# Minibinder variants against a Klebsiella extensin family protein

The target is an extensin family protein from Klebsiella.

Target sequence: MADSGGECPLQNVVRVRDFGAVKLSSSFLASCPLALSSALYLQQQAKPLTRRMLGQELRQVDHFGSYACRNIYHRQNARRSEHATAEALDISGFRLADGRRISVLKGWPDAQYHPWLQALLTGGCGYYGNALGPDYNAAHANHFHLGMRGQGFCF

Starting binder sequence: MDPMTDEEILLYARAELPNGSESEIAEEAARIREAEDNLDRSGIATIEVLGERITLERVRPEDQ

This is the structural model for those sequences.
């Protein structure tokens, strides 16, 4: 509960080490709703989209994590608040079964990968409260923000 | 402590079983609730989503 730059207390969070066959670049902390939404999203959307659009199995999600302690009184952005309670996951890239690594930063402007990355981001709308990517603003140029708060806002 | 509401759990069960009967959805919702109870009781639970088993490990505030 430290408002002056200390670690924010977490409640009702779990550590997730993988989503079965889909691995993670590192484990992350998630609220239970974030963990469940992410599991459904990966199994029902991301894996099928990757098979359909790229002919590949999705092997790993690279991410910047979920939890980041922030000053509670600096609530300029709901997405930042979501990281203080482990209610958002920032996905930075994907690894495919054939060994390719596609980052959001390099893949988003790439004509080969853009349609697939756009579909992945759009597909988050049914599983998360907000899904924000590089076209939302420059701060999201290198990741997708997949947060639990909101009414399915995607951009 | 703020556990998932019954409404939230039901939404996830319906999302997992879009063509499920009401009884199948209710059974899946009960399994999700049981997993949450196992997290509270023992600090670990396993859920299954489309055949993938996912292990969740509770991180308690007093352990931080």
């Amino acid at each position: 509960m430290a408002d002056s730059g200390g670690e924010c207390p977490l409640q009702n969070v779990v550590r997730v080490r993988d989503f079965g066959a889909v691995k993670l670049s590192s484990s992350f902390l998630a609220s239970c709703p974030l963990a469940l939404s992410s599991a459904l999203y990966l199994q029902q959307q991301a894996k099928p989209l990757t098979r359909r659009m790229l002919g590949q199995e999705l092997r790993q999600v690279d991410h910047f994590g979920s939890y980041a302690c922030r000053n509670i009184y600096h609530r300029q952005n709901a997405r930042r608040s979501e990281h203080a309670t482990a209610e958002a996951l920032d996905i930075s890239g994907f690894r495919l079964a054939d060994g390719r690594r596609i980052s959001v930063l390099k893949g988003w402007p790439d004509a080969q990968y853009h349609p697939w990355l756009q579909a992945l981001l759009t597909g988050g709308c049914g599983y998360y409260g907000n899904a924000l990517g590089p076209d939302y603003n420059a701060a999201h140029a290198n990741h997708f923000h997949l947060g639990m708060r909101g009414q399915g806002f995607c951009f | 402590m703020d556990p998932m509401t019954d409404e939230e759990i039901l939404l996830y069960a319906r999302a997992e079983l879009p063509n499920g009967s009401e009884s199948e959805i209710a059974e899946e919702a009960a399994r999700i609730r049981e997993a949450e109870d196992n997290l509270d009781r023992s600090g670990i639970a396993t859920i299954e989503v489309l055949g993938e088993r996912i292990t969740l490990e509770r991180v308690r505030p007093e352990d931080q």

All structures and binding effects described here are predicted by computation, not measured in a laboratory.

1. Does A15E + I47M + L50E improve complementarity with the target? No, predicted binding worsens sharply against the starting design, the first template. Binder A15 hydrogen-bonds through its backbone to target Q44, L50 rests on target Q43 and Q44, and I47 grazes target L36. The variant has no reliable pose, perhaps because two new charges sit poorly beside those glutamines.

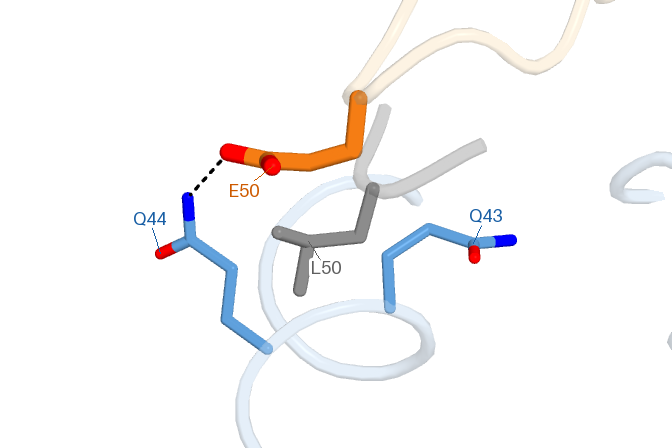
Binder L50E near target Q43 and Q44, with the old side chain gray, the new one orange and target residues blue. In every panel, a dashed line is a polar contact in that particular model; some don't hold up in repeat predictions, and the text doesn't count them.

2. Is P3I + M4F + P61D an upgrade? No, a predicted downgrade, with an uncertain pose. The binder's two loop prolines make little contact, but M4 lies against target P33 and L36. A rigid ring may fit there less well than flexible methionine, or losing the prolines may loosen the loops.

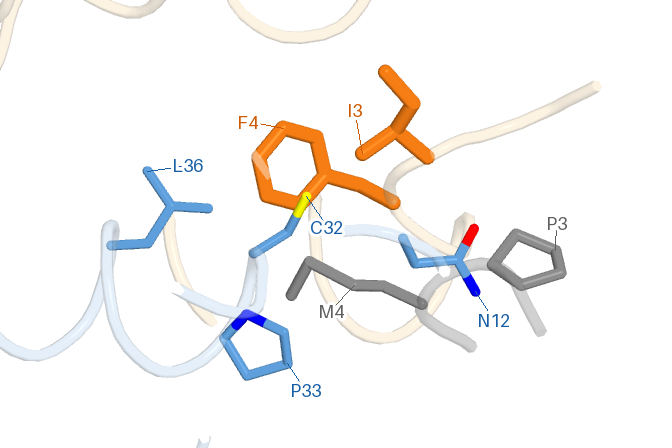
M4F and P3I near target N12, C32, P33 and L36.

3. Is V49A + E57F + V59A likely to make the binder stickier? No, likely far less sticky, and no dependable pose emerges. Binder V49 covers target A39, L40 and Q43, while V59 covers target V14, R15 and L29. Alanines plausibly leave both patches underfilled, and phenylalanine cannot keep E57's salt bridge to target R17.

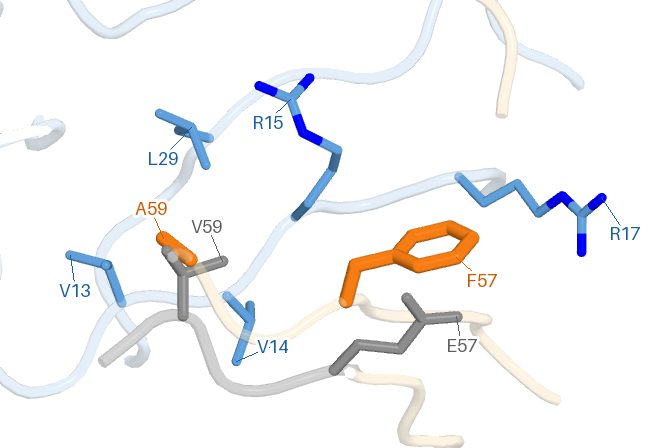
E57F and V59A near target V13, V14, R15, R17 and L29.

4. Does M1L + Y12R + R58H improve the fit to the target? No, modelled binding is much worse and the pose is unresolved. Y12, in the binder's first helix, packs against target L36, S37 and L40 and hydrogen-bonds to P33 and S37. Charged arginine probably suits this largely nonpolar patch poorly. Binder R58's hydrogen bond to target N12 is also at risk, whereas M1 only brushes that residue.

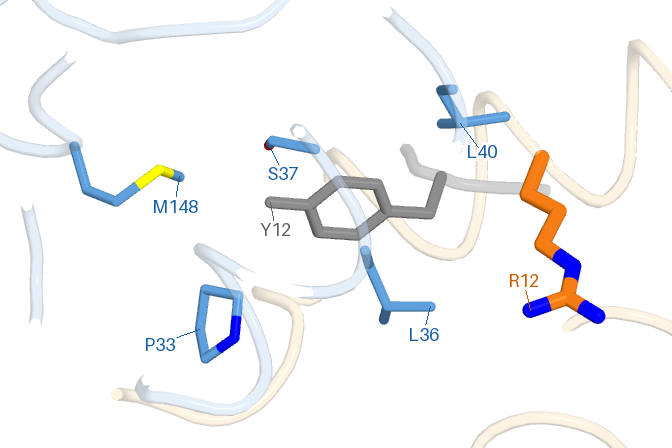
Y12R, overlaid on the template's pose, near target P33, L36, S37 and L40.

5. Is L39F + E57M an upgrade? No, a large predicted downgrade, without a trustworthy pose. L39, in the binder's second helix, touches target V14, where a ring may be too bulky. Methionine at 57 gives up the salt bridge to target R17, though either replacement could be responsible.

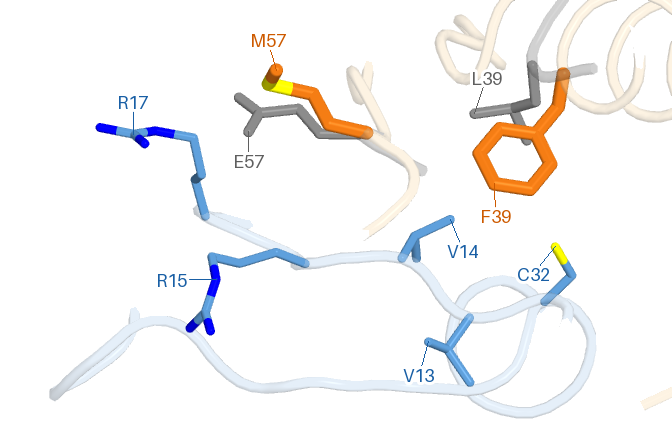
E57M and L39F near target V14, R15, R17 and C32.

6. Is E16D + L39K + L56I likely to make the binder stickier? No, likely much less sticky, with no settled pose. Binder L39 and L56 both meet target V14, so the variant may put a charge and a differently branched side chain on one nonpolar spot. Aspartate also has less reach than binder E16, which lies against target L40.

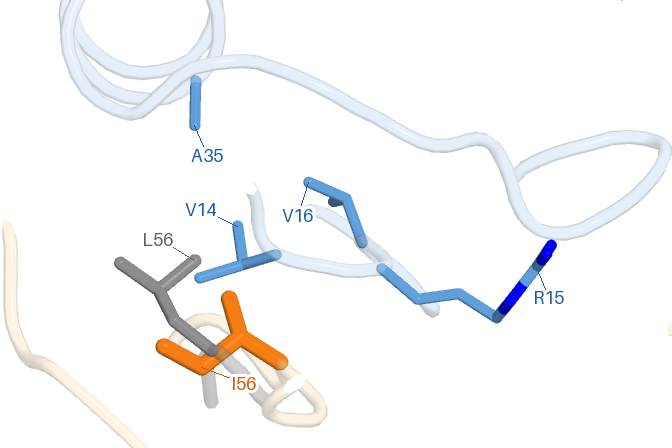
L56I near target V14, R15, V16 and A35.

7. Does E52S + L56H + R58I improve complementarity? No, predicted binding falls steeply and the binder cannot be placed reliably. E52, on the binder's second strand, contacts target G20 and Q43, hydrogen-bonds to A21 and pairs with K47. Serine is probably too short for this. Histidine brings polarity to target V14, and isoleucine cannot make R58's hydrogen bond to target N12.

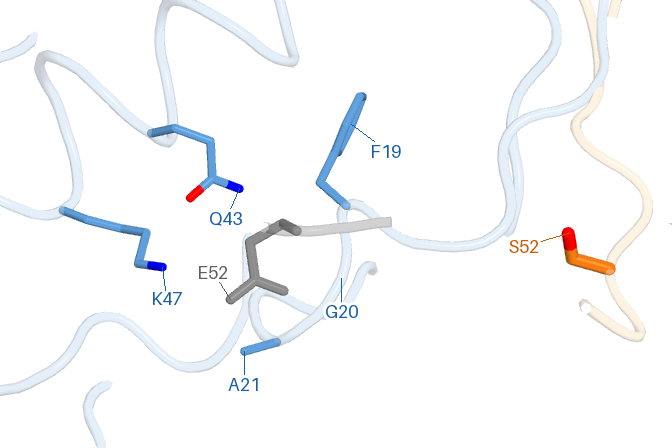
E52S, overlaid on the template's pose, near target G20, A21, Q43 and K47.

8. Is Y12F + E28Q + L50A an upgrade? Yes, a large predicted upgrade, and it becomes the template. Binder F12 loses tyrosine's hydrogen bonds but stays on target L36 and L40, suggesting that the ring matters more than the hydroxyl. A50 keeps target Q43 but lets go of Q44, as does binder A15, and position 28 makes no lasting contact either way. These losses do not explain the gain, and no single replacement can take the credit.

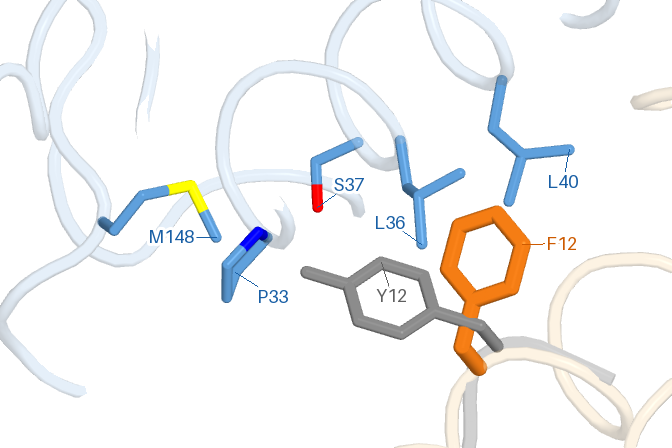
Y12F near target P33, L36, S37 and L40.

9. Is P3A + E36I likely to make the binder stickier? Yes, likely stickier, and both replacements carry forward. Binder A3 now rests on target C32, a contact proline does not hold, although binder M1 loses a backbone hydrogen bond to target N12. Binder E36 only grazes target C32 and I36 makes no steady contact, so any benefit there may be indirect.

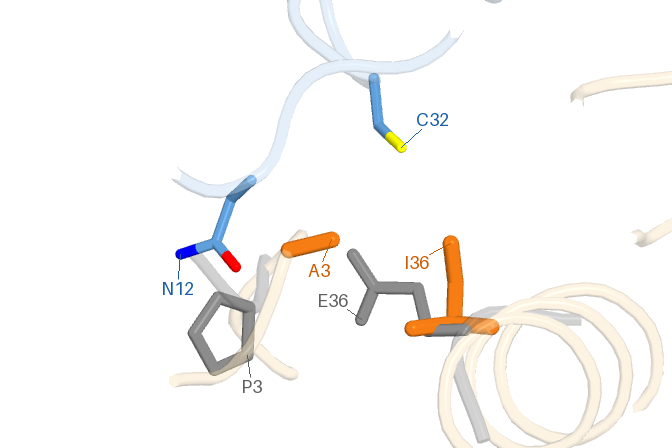
P3A and E36I near target N12 and C32.

10. Does A26E + E57Y + Q64R improve the fit to the target? Yes, predicted binding improves, making this the template. Binder Y57 keeps the backbone pairing with target R15 and trades the R17 salt bridge for packing against both arginines, which aromatic rings often suit. Position 26 stays out of contact, and R64 largely releases target L10. Binder E52 and V59 lose hydrogen bonds to target A21 and V13, so the tyrosine is a plausible but unproven cause.

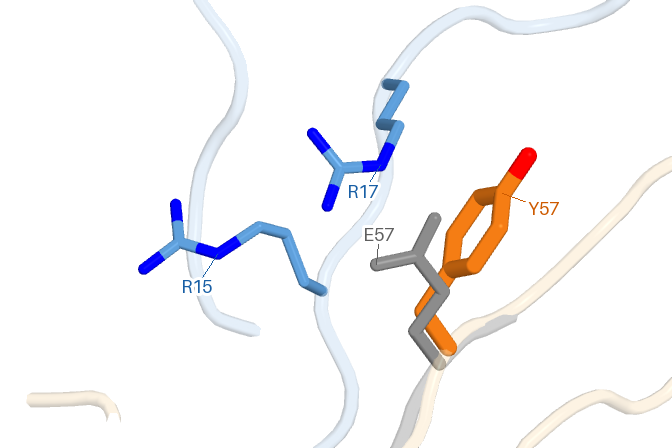
E57Y near target R15 and R17.

11. Is F12L + I54L + Y57T an upgrade? No, a major predicted downgrade. Binder L12 still reaches target L36 and L40, but L54 keeps only target F19, losing A39. T57 preserves the backbone pairing with target R15 without packing against either arginine. The thinner coverage seems to outweigh contacts gained elsewhere with target N12, V13 and V14.

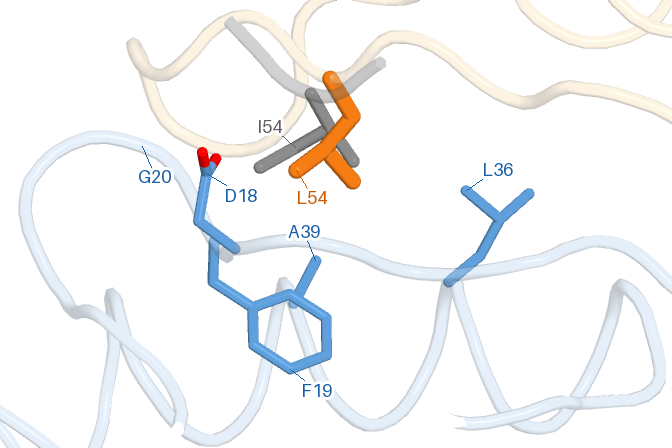
I54L near target F19, G20, L36 and A39.

12. Is D2S + E8P likely to make the binder stickier? No, likely far less sticky, with an unreliable pose. Binder D2 and E8 only skim target N12 and P33, so contacts explain little. Proline may instead distort the first helix, which carries binder F12 and E16.

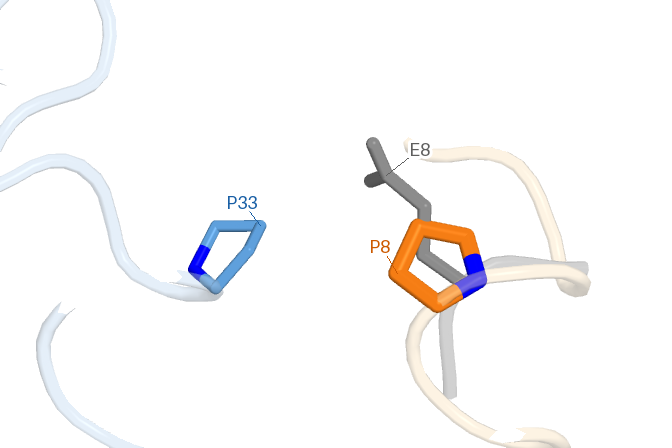
E8P, overlaid on the template's pose, near target P33.

13. Does M4L + F12V + E16Q improve complementarity? No, computed binding is much weaker and no clear pose is found. Binder M4 spans target C32, P33 and L36, F12 covers L36 and L40, and E16 meets L40 and, through its backbone, Q44. Glutamine preserves length, but the shorter leucine and valine may leave gaps along this target helix.

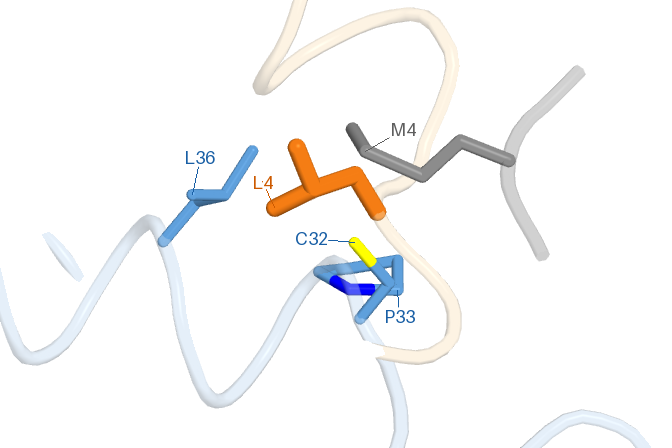
M4L, overlaid on the template's pose, near target C32, P33 and L36.

14. Is A3I + I36F + E52L an upgrade? No, a steep predicted downgrade. Binder I3 and F36 turn glancing contacts with target C32 into packing, and F36 also reaches target L36, which binder I47 releases. L52 keeps target Q43 and exchanges G20 for F19 and A39. The added contacts do not explain the decline, though losing a negative charge near target K47 may contribute.

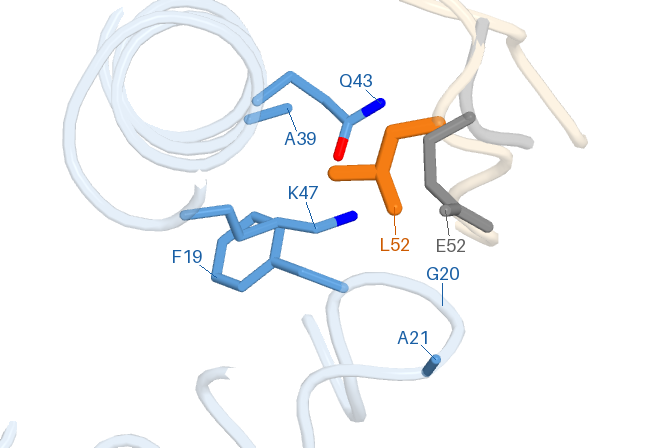
E52L near target F19, G20, A39, Q43 and K47.

15. Is D2L + E16Y + R64I likely to make the binder stickier? No, likely much less sticky, and its placement is uncertain. Binder D2 and R64 hardly touch target N12 and L10, so their nonpolar replacements may simply be exposed to water. Tyrosine could crowd the spot where binder E16 meets target L40 and Q44.

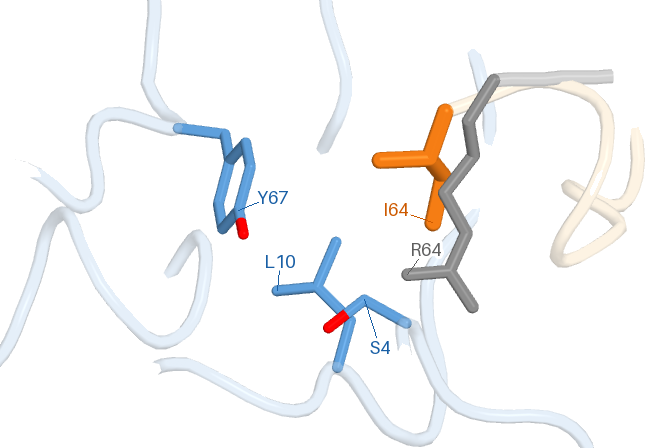
R64I near target S4, L10 and Y67.

16. Does I54Y + Y57Q + V59L improve the fit to the target? No, predicted binding worsens greatly. Binder Y54 retains target F19 and A39, but Q57 loses both the backbone pairing with target R15 and the arginine packing. L59 gains a backbone hydrogen bond to target V13 yet leaves V14 and R15, and binder L56 also leaves V14. The binder's strand appears to be peeling away from the target's.

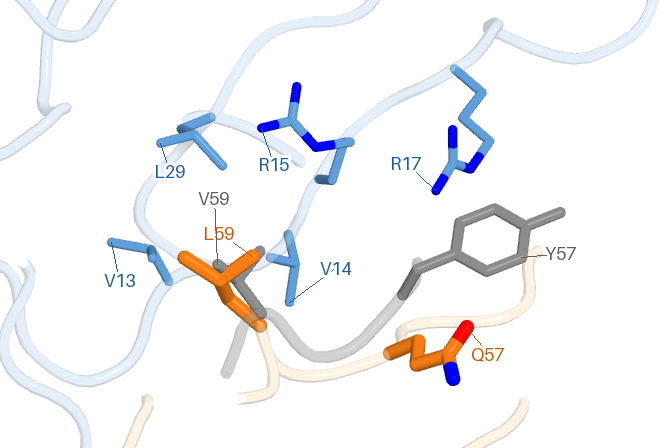
V59L and Y57Q near target V13, V14, R15, R17 and L29.

17. Is L39W + L56I + V59Q an upgrade? No, a large predicted downgrade, lacking a credible pose. All three binder positions border target V14, with V59 also packing against V13, R15 and L29. Bulky tryptophan, reshaped branching and a polar amide may together disrupt this nonpolar cluster.

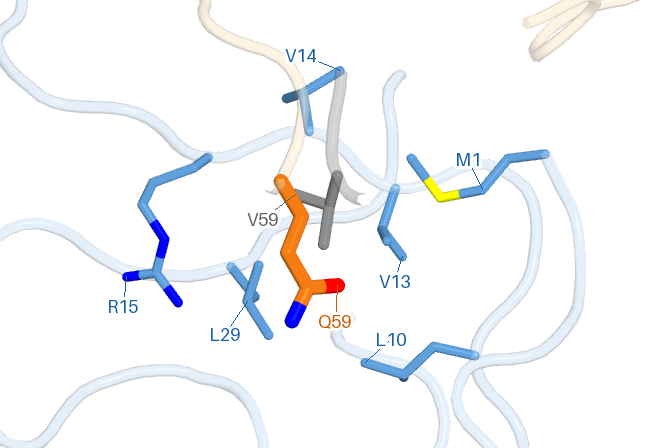
V59Q near target V13, V14, R15 and L29.

The best design overall is variant 10, which carries P3A + Y12F + A26E + E28Q + E36I + L50A + E57Y + Q64R. It is predicted to bind far better than the starting design, and its interface is modelled with confidence.

Final binder sequence: MDAMTDEEILLFARAELPNGSESEIEEQAARIREAIDNLDRSGIATIEVAGERITLYRVRPEDR

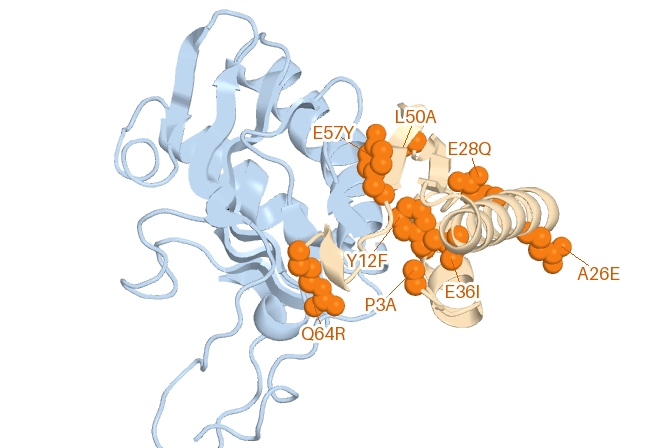
The final complex, with the target pale blue, the binder pale orange and side chains that differ from the start as orange spheres.

The predictions favor a binder that covers two neighboring surfaces, though the grouped replacements leave each individual preference tentative. Against the target's helical face, they favor flexible M4 on C32, P33 and L36, an aromatic ring at 12 on L36 and L40, and long E16 at L40 and Q44. Nonpolar I47 and V49 complete the cover over target L36, A39 and L40, with small A50 beside Q43.

Along the target's strand and loops, the favored binder has E52 by G20 and Q43, branched I54 on F19 and A39, L56 on V14, and compact V59 on V13, V14, R15 and L29. Binder position 57 pairs its backbone with target R15, and the best design has a tyrosine there lying against R15 and R17.

The predictions argue against proline in the binder's first helix, shrinking its positions 12, 49 or 59, putting polar groups or extra bulk around target V14, and adding nonpolar side chains merely to make more contacts.